# Substitutions in an antibody Fv against a SufBD protein

The target was a SufBD protein from Eubacteriales.

Target sequence: MEISSYIACLTGKDAKAACALTEQIAAESRDSGHWAPHLADFAALLQHKNSLVRNRGIYILAANAKWAGQEEFGILMDEFLRHITDEKPITARQCIQALPEIAAAQPGLVPRIRKMLEHADLTGYRDSMRPLLLKDIAAVLEQLP

Starting Fv, with each chain numbered sequentially: VH: QVQLQESGPGLVKPSETLSLTCTVSGFSMKNREFHWVRQAPGKGLEWLGVIFSNKEAFYNTPFTSRLTISVDTSKNQFSLKLSSVTAADTAVYYCARTESGAIDHWGQGTLVTVSS VL: EIVLTQSPDFQSVTPKEKVTITCRASQSVGTELHWYQQKPDQSPKLLIKHASQLLSGIPSRFSGSGSGTDFTLTINSLEAEDAATYYCQQDAGAIITFGQGTKLEIK

The predicted pose of the binder on its target:
Amino acid sequence: MEISSYIACLTGKDAKAACALTEQIAAESRDSGHWAPHLADFAALLQHKNSLVRNRGIYILAANAKWAGQEEFGILMDEFLRHITDEKPITARQCIQALPEIAAAQPGLVPRIRKMLEHADLTGYRDSMRPLLLKDIAAVLEQLP
Amino acid sequence: QVQLQESGPGLVKPSETLSLTCTVSGFSMKNREFHWVRQAPGKGLEWLGVIFSNKEAFYNTPFTSRLTISVDTSKNQFSLKLSSVTAADTAVYYCARTESGAIDHWGQGTLVTVSS
Amino acid sequence: EIVLTQSPDFQSVTPKEKVTITCRASQSVGTELHWYQQKPDQSPKLLIKHASQLLSGIPSRFSGSGSGTDFTLTINSLEAEDAATYYCQQDAGAIITFGQGTKLEIK
């Protein structure tokens, strides 16, 4: 089982297969750290031009936060947290909504997560999306210790 | 204990501006959303708008030209100004707070009557 | 804008009986649907959040169910104190809306 084959599926043209694989990896990550050695490969998905690919990276990384070492995961979070203000508002919402799970698994990241949420610049989003992002941020900040 | 209390004039003349203040206590206003909701006598609930901790406000469509919601965290207050009122604006006005999108605390409400 | 339609508008009910109130959304709201009770001359009171989550201090005879467009509030054994108007509310969209209300009274 080669990681490159999984990455090819997650970035490939078959969105149904990519979605199914994302869900499979996240489900397996509930009870196993099997995917944790590959977190750098999944973090690379966050740089992808296609927002669906970025969403898959966000989902997989959050599901594996509990299996990762604190120093290693903290390095990956530099890129992850940039997606709080992802150019696609749906991806930004998914990133924000993933943060409580990460905070529970990695308590040392809570101050950094809080700071990024409090300083998020939402002025680039339309009026139809900004209140939803503001709601998500407020909900996450309320859950953080 | 969490409390919200509306204050302001109970009588406003047509064409003038309705102005209300909600004073909050028992919690920090930080990272919270605050709403105004009204209820005309014998009618249902009507959402007016929300203000977020970054001081950005959003309004229900019929009110975008007449309604201003603002917040002053140093006074633990947020406020409503509704311009150019008519008899149709006669209602009980509630200030409210949400938790995770649900309105978990309401003020007691204040009746505002628009009459000459 | 997401329109919420409640049914029925009014219901007269015998104590101890089961009451069902429905709320239908004009488009999907996921589980972002909340229920309120309002007694005469009082502020609304949150009963259920996110379709099915009963608030602390609310009697267990109240329950909520549904997702998407169809939601139900159930009172399993009506008490006299449950005579009130009930509202559903959604916050899935940027514009918050309420249902028109369902008034319950005791026979």

Every binding outcome and structure here came from a computed prediction, and none was measured.

## 1. Light A92->M

What was modeled in this design was light A92->M, and it appeared to impair binding relative to the start. The alanine, in CDR-L3, had only grazed target L132. With methionine, the Fv could not be placed reliably on the target, so the contacts offered no explanation. The longer side chain may have lacked room, and alanine was kept.

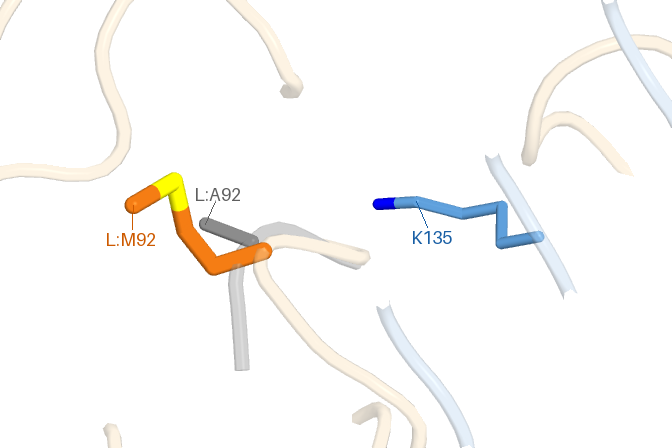
Light A92->M laid onto the earlier design's pose near target K135, with the old side chain gray, the new one orange and the target's residues blue. Only one of the repeated predictions is pictured each time, with dashes for its possible hydrogen bonds; the text follows the consensus of the predictions, so the two can differ.

## 2. Heavy N31->H

The prediction was that heavy N31->H strengthened binding. In CDR-H1, the asparagine had rested against target L141. Histidine kept that contact and also reached target E118. Its ring offers a broader surface than an amide while remaining polar, which may have helped in this setting, though the added contact need not have been the cause. This became the best design so far.

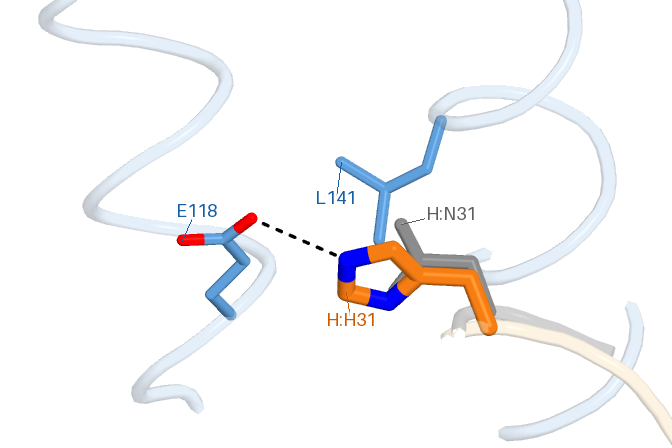
Heavy N31->H with target E118 and L141.

## 3. Heavy E56->D

With heavy E56->D made, binding was expected to be poorer. The glutamate, in CDR-H2, had both lain against target R130 and formed a salt bridge with it. Aspartate, one methylene shorter, kept the salt bridge but leaned on target L134 instead. Charge alone was apparently not enough, and the reach to lie along the arginine probably mattered too. Glutamate stayed.

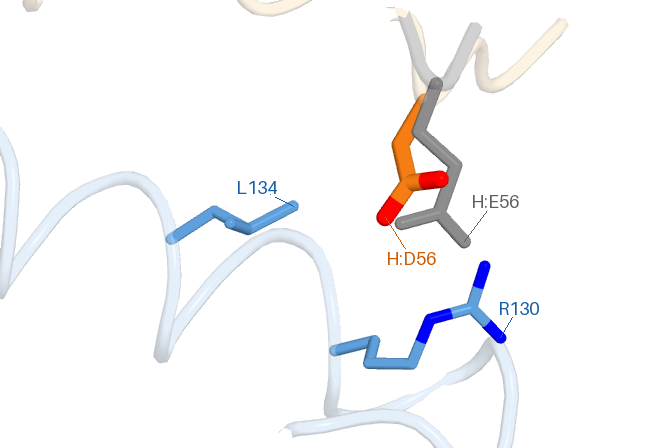
Heavy E56->D with target R130 and L134.

## 4. Heavy F52->I

When heavy F52->I was modeled, it appeared to impair binding severely. This CDR-H2 phenylalanine had covered target P131, L134 and K135, a helical patch where proline, leucine and the lysine's hydrocarbon stem offer nonpolar surface. The isoleucine design had no dependable bound structure. Isoleucine is also hydrophobic, so its branched shape was presumably a poor replacement for a flat ring. The substitution was dropped.

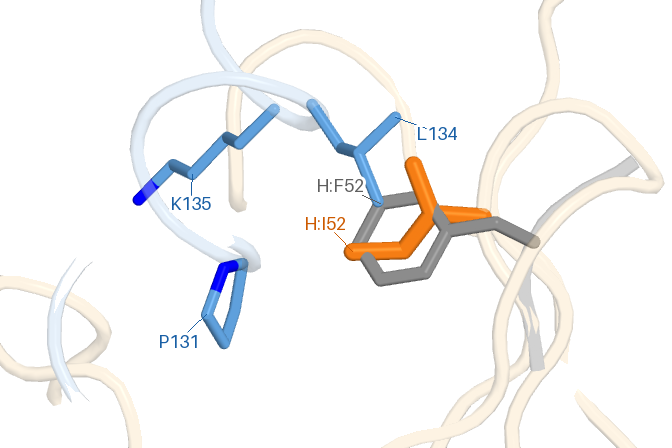
Heavy F52->I with target P131, L134 and K135.

## 5. Heavy E56->Q

Heavy E56->Q was predicted to weaken binding greatly. Glutamine has nearly the shape of glutamate but lacks the charge for a salt bridge with target R130, and the resulting complex was too uncertain to interpret. Taken with the aspartate design, this suggested that both length and charge mattered, with charge the more costly to lose. Glutamate was again retained.

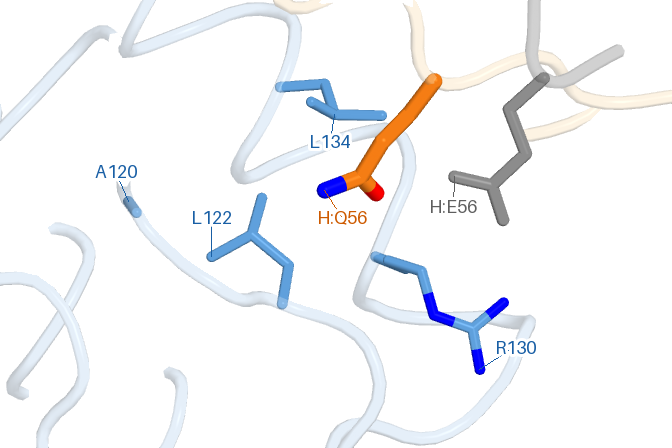
Heavy E56->Q with target A120, L122, R130 and L134.

## 6. Light A94->I

With light A94->I in place, binding was expected to be poorer. The small CDR-L3 alanine had nestled against target S128 and P131, where a loop leads into a helix. No trustworthy placement emerged for the isoleucine design. Crowding by the bulkier side chain was a plausible cause, and the best design so far kept its alanine.

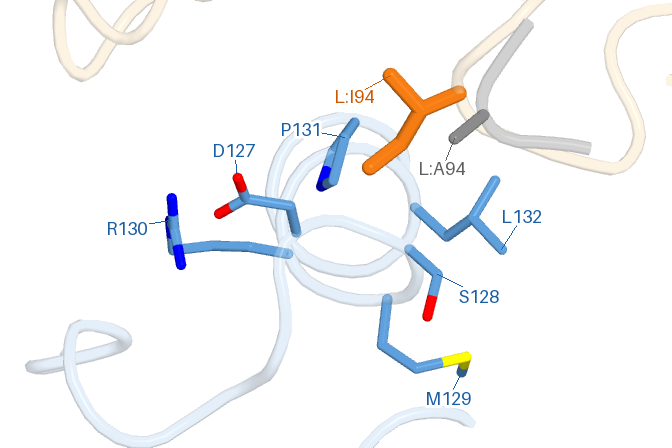
Light A94->I laid onto the earlier design's pose, with target residues D127 through L132.

## 7. Heavy T98->D and light G93->D

Heavy T98->D and light G93->D were modeled together, and they appeared to impair binding severely. The CDR-H3 threonine had made no lasting contact with the target, and the CDR-L3 glycine had only brushed target L132. The new design could not be positioned with confidence. A charge beside leucine, lost glycine flexibility or a disturbed heavy loop could each have contributed, but the pair could not be separated. Neither was kept.

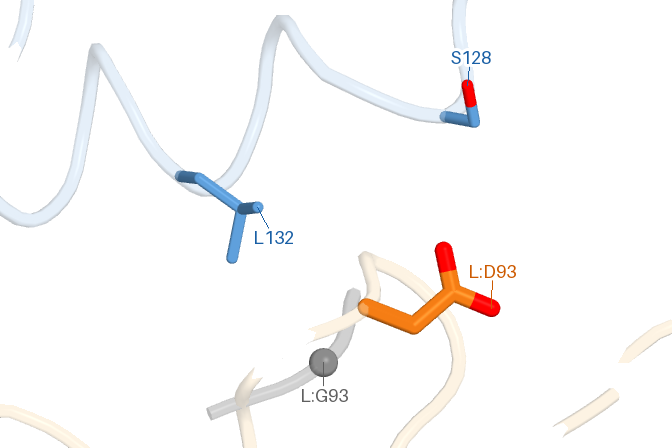
Light G93->D with target S128 and L132.

## 8. Heavy T98->V

The prediction was that heavy T98->V left binding about unchanged. Neither threonine nor the similarly shaped valine engaged the target steadily, so the hydroxyl seemed dispensable. Elsewhere, heavy E56 shifted its packing from target R130 to L134, heavy F52 lost target P131, and light A94 lost target S128. These rearrangements had no clear net effect, and threonine stayed.

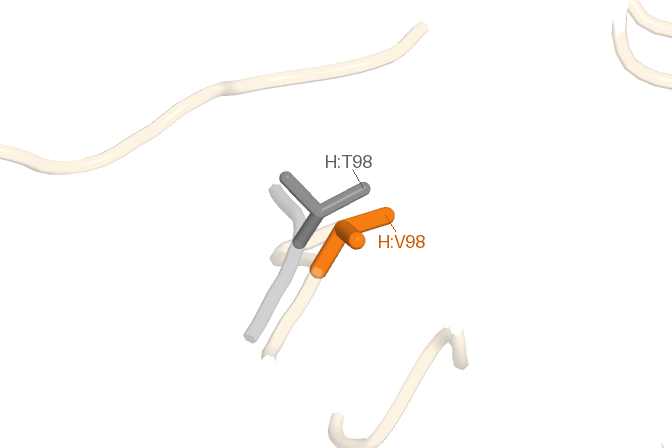
Heavy T98->V, with no target residue close enough to be drawn.

## 9. Heavy E99->S

Once heavy E99->S was made, binding was expected to be better. The CDR-H3 glutamate had sat close to target E142, bringing two negative charges together. Serine formed a hydrogen bond with that same residue. The gain probably came from exchanging a repulsion for a small, neutral donor suited to a carboxylate. This design, carrying heavy H31 and S99, became the best so far.

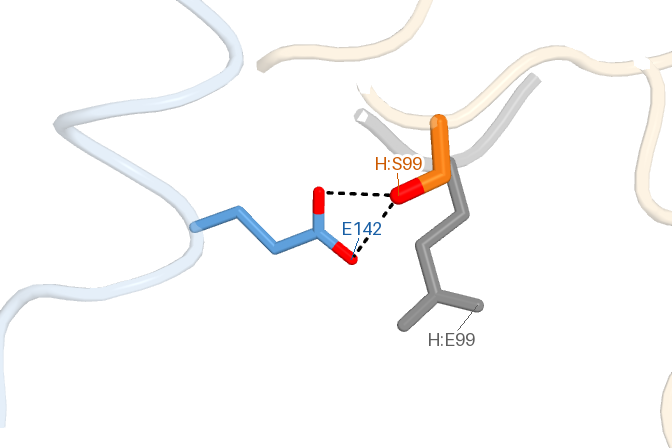
Heavy E99->S with target E142.

## 10. Heavy H31->N

What was modeled here was the reversion heavy H31->N, and it appeared to leave binding essentially unaffected. Asparagine held on to target L141 and gave up target E118. Histidine's earlier advantage thus did not show with heavy S99 present, a difference the contacts did not explain. A substitution's value can depend on the rest of the design. Histidine was retained.

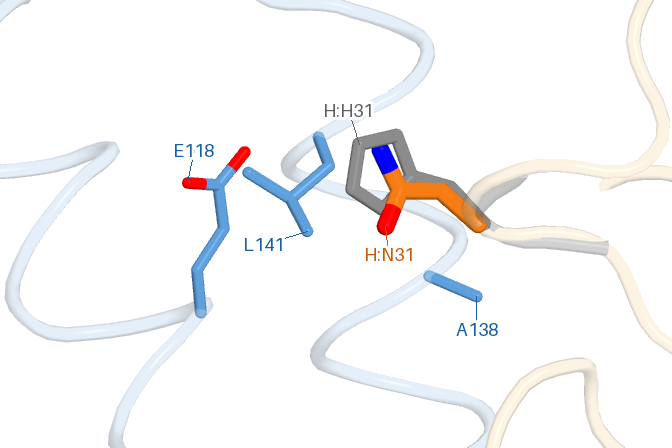
Heavy H31->N with target E118, A138 and L141.

## 11. Heavy F52->L

Heavy F52->L was predicted to weaken binding sharply. In the best design so far, the ring lay over target P131 and L134, whereas leucine yielded no credible bound arrangement. Leucine branches farther from the backbone than isoleucine, yet it too fared very poorly. This supported the inference that the patch needed the ring's breadth as well as its hydrophobicity. Phenylalanine stayed.

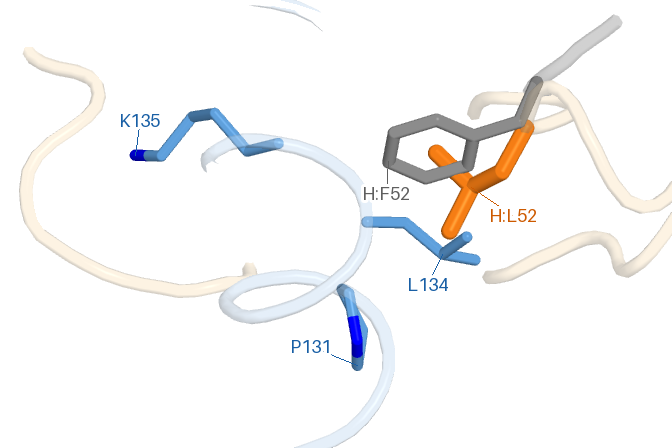
Heavy F52->L with target P131, L134 and K135.

## 12. Heavy F52->Y

With heavy F52->Y made, binding was expected to be far poorer. Tyrosine preserved the ring that had met target P131 and L134 and added only a hydroxyl, yet the Fv's position became uncertain. The hydroxyl may have lacked space, or been buried without a hydrogen-bond partner. Being aromatic was apparently insufficient, and tyrosine was not carried forward.

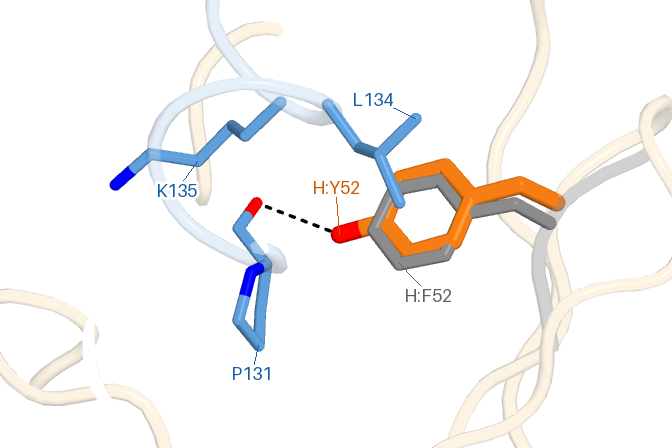
Heavy F52->Y with target P131, L134 and K135.

## 13. Heavy R32->K and heavy E33->L

Heavy R32->K and heavy E33->L were modeled as a pair, and they appeared to enhance binding greatly. Both lay in CDR-H1. Lysine preserved the arginine's salt bridge with target E142 and also pressed against that residue. The glutamate had only skimmed target K135 and A138, whereas leucine settled against K135. Elsewhere, heavy S100 gained a backbone hydrogen bond to target E142, and heavy H31 lost its contact with target E118.

An acid near a lysine looks attractive, but heavy E33 had formed no salt bridge, and leucine may have made better use of the lysine's nonpolar stem. Removing another negative charge from the loops facing target E142 may also have helped. Neither substitution was tested alone, so the credit belonged to the pair, which entered the best design so far.

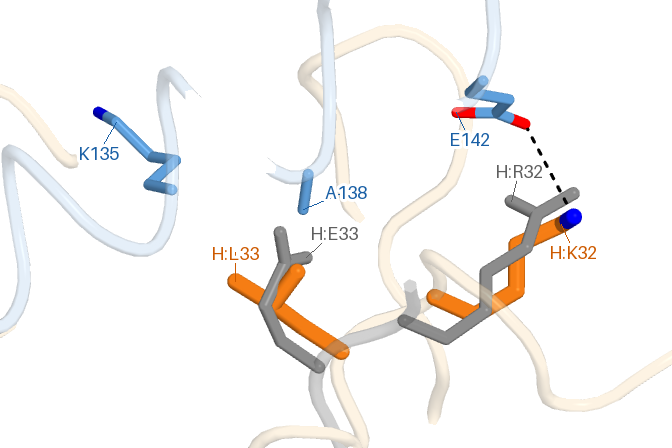
Heavy R32->K and heavy E33->L with target K135, A138 and E142.

## 14. Heavy F52->W

The prediction was that heavy F52->W weakened binding greatly. Phenylalanine had contacted target P131, L134 and K135, while tryptophan met L134 and A138, farther along the helix. Heavy K32 lost its packing against target E142, and heavy S99 and S100 lost their hydrogen bonds to it.

New packing arose between heavy H31 and target E118, heavy L33 and target L134, and light D91 and target K135, but it did not compensate. The larger ring seemed to have shifted the interface at the expense of target E142. Phenylalanine was kept.

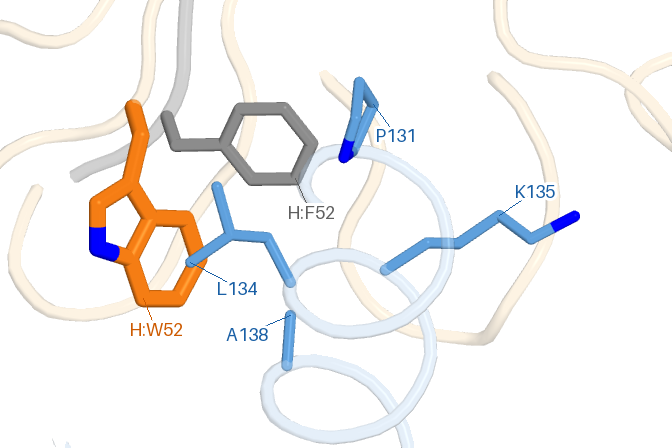
Heavy F52->W with target P131, L134, K135 and A138.

## 15. Heavy K32->Y and heavy L33->Q

With heavy K32->Y and heavy L33->Q both made, binding was expected to be far poorer. Tyrosine lost the salt bridge and scarcely reached target E142, while glutamine replaced leucine's packing with faint contact at target K135 and A138. Heavy S100 also lost its backbone hydrogen bond to target E142. A salt bridge gained between heavy K30 and target E118 did not make up the difference. Either substitution could have dominated, and both were dropped.

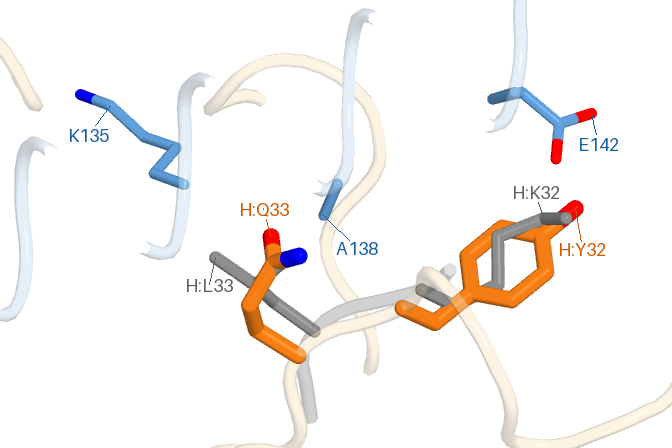
Heavy K32->Y and heavy L33->Q with target K135, A138 and E142.

## 16. Heavy K32->F and light D91->T

When heavy K32->F and light D91->T were modeled together, they appeared to impair binding. Phenylalanine still lay against target E142 but could not pair with its charge. In CDR-L3, threonine kept the backbone hydrogen bond to target K135 but lost the aspartate's salt bridge. The missing charge pairs were a likely cause, although their separate costs were unknown. Neither substitution was kept.

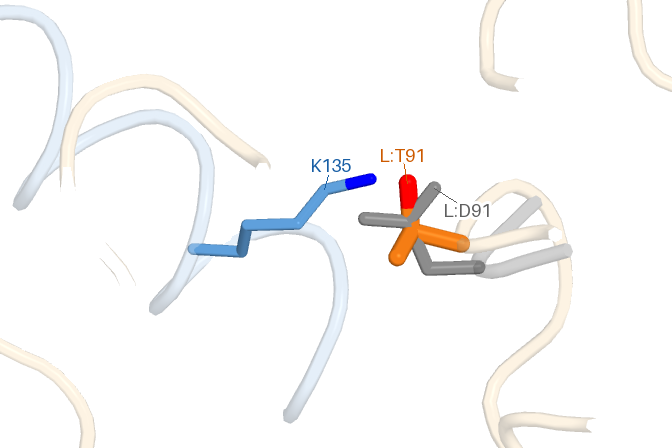
Light D91->T with target K135.

## The best design and what the target favored

Design 13 was the best overall, with a confidently modeled interface and far better predicted binding than the start. It carried heavy N31->H, R32->K, E33->L and E99->S, with the light chain unchanged.

Final Fv: VH: QVQLQESGPGLVKPSETLSLTCTVSGFSMKHKLFHWVRQAPGKGLEWLGVIFSNKEAFYNTPFTSRLTISVDTSKNQFSLKLSSVTAADTAVYYCARTSSGAIDHWGQGTLVTVSS VL: EIVLTQSPDFQSVTPKEKVTITCRASQSVGTELHWYQQKPDQSPKLLIKHASQLLSGIPSRFSGSGSGTDFTLTINSLEAEDAATYYCQQDAGAIITFGQGTKLEIK

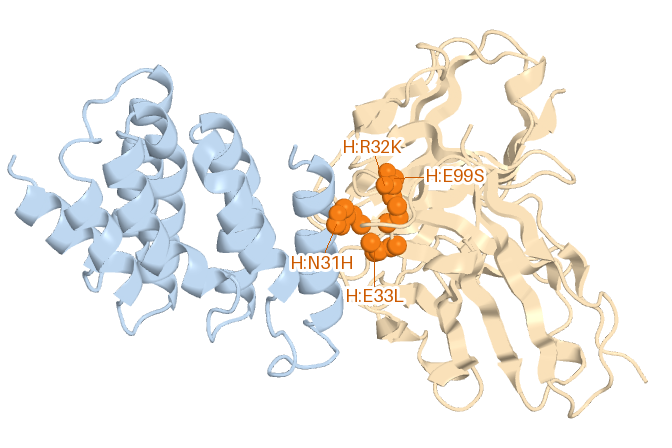
The whole final complex, with the target pale blue, the binder pale orange and the side chains that differ from the start as orange spheres.

The predictions favored a binder that covered the target's helical surface from R130 to E142 with nonpolar packing flanked by matching charges. Heavy position 52 called for phenylalanine over target P131, L134 and K135, since isoleucine, leucine, tyrosine and tryptophan all fared far worse. Heavy F58 lay against target R130, P131 and L134 but was never varied. Target R130 was best served by heavy E56, apparently for both its charge and its reach.

Around target E142, the predictions favored a small hydrogen-bond donor at heavy 99, accompanied by the backbone hydrogen bond from heavy S100. They also favored lysine at heavy 32 facing target E142, with leucine at heavy 33 and aspartate at light 91 facing target K135, although these preferences rested on paired substitutions. Histidine at heavy 31, against target L141, helped in one setting and made little difference in another.

The changes to avoid, by these predictions, were placing an acid beside target E142, reshaping heavy F52, giving up the salt bridges to target R130, K135 and E142, and adding bulk at light A92 or A94.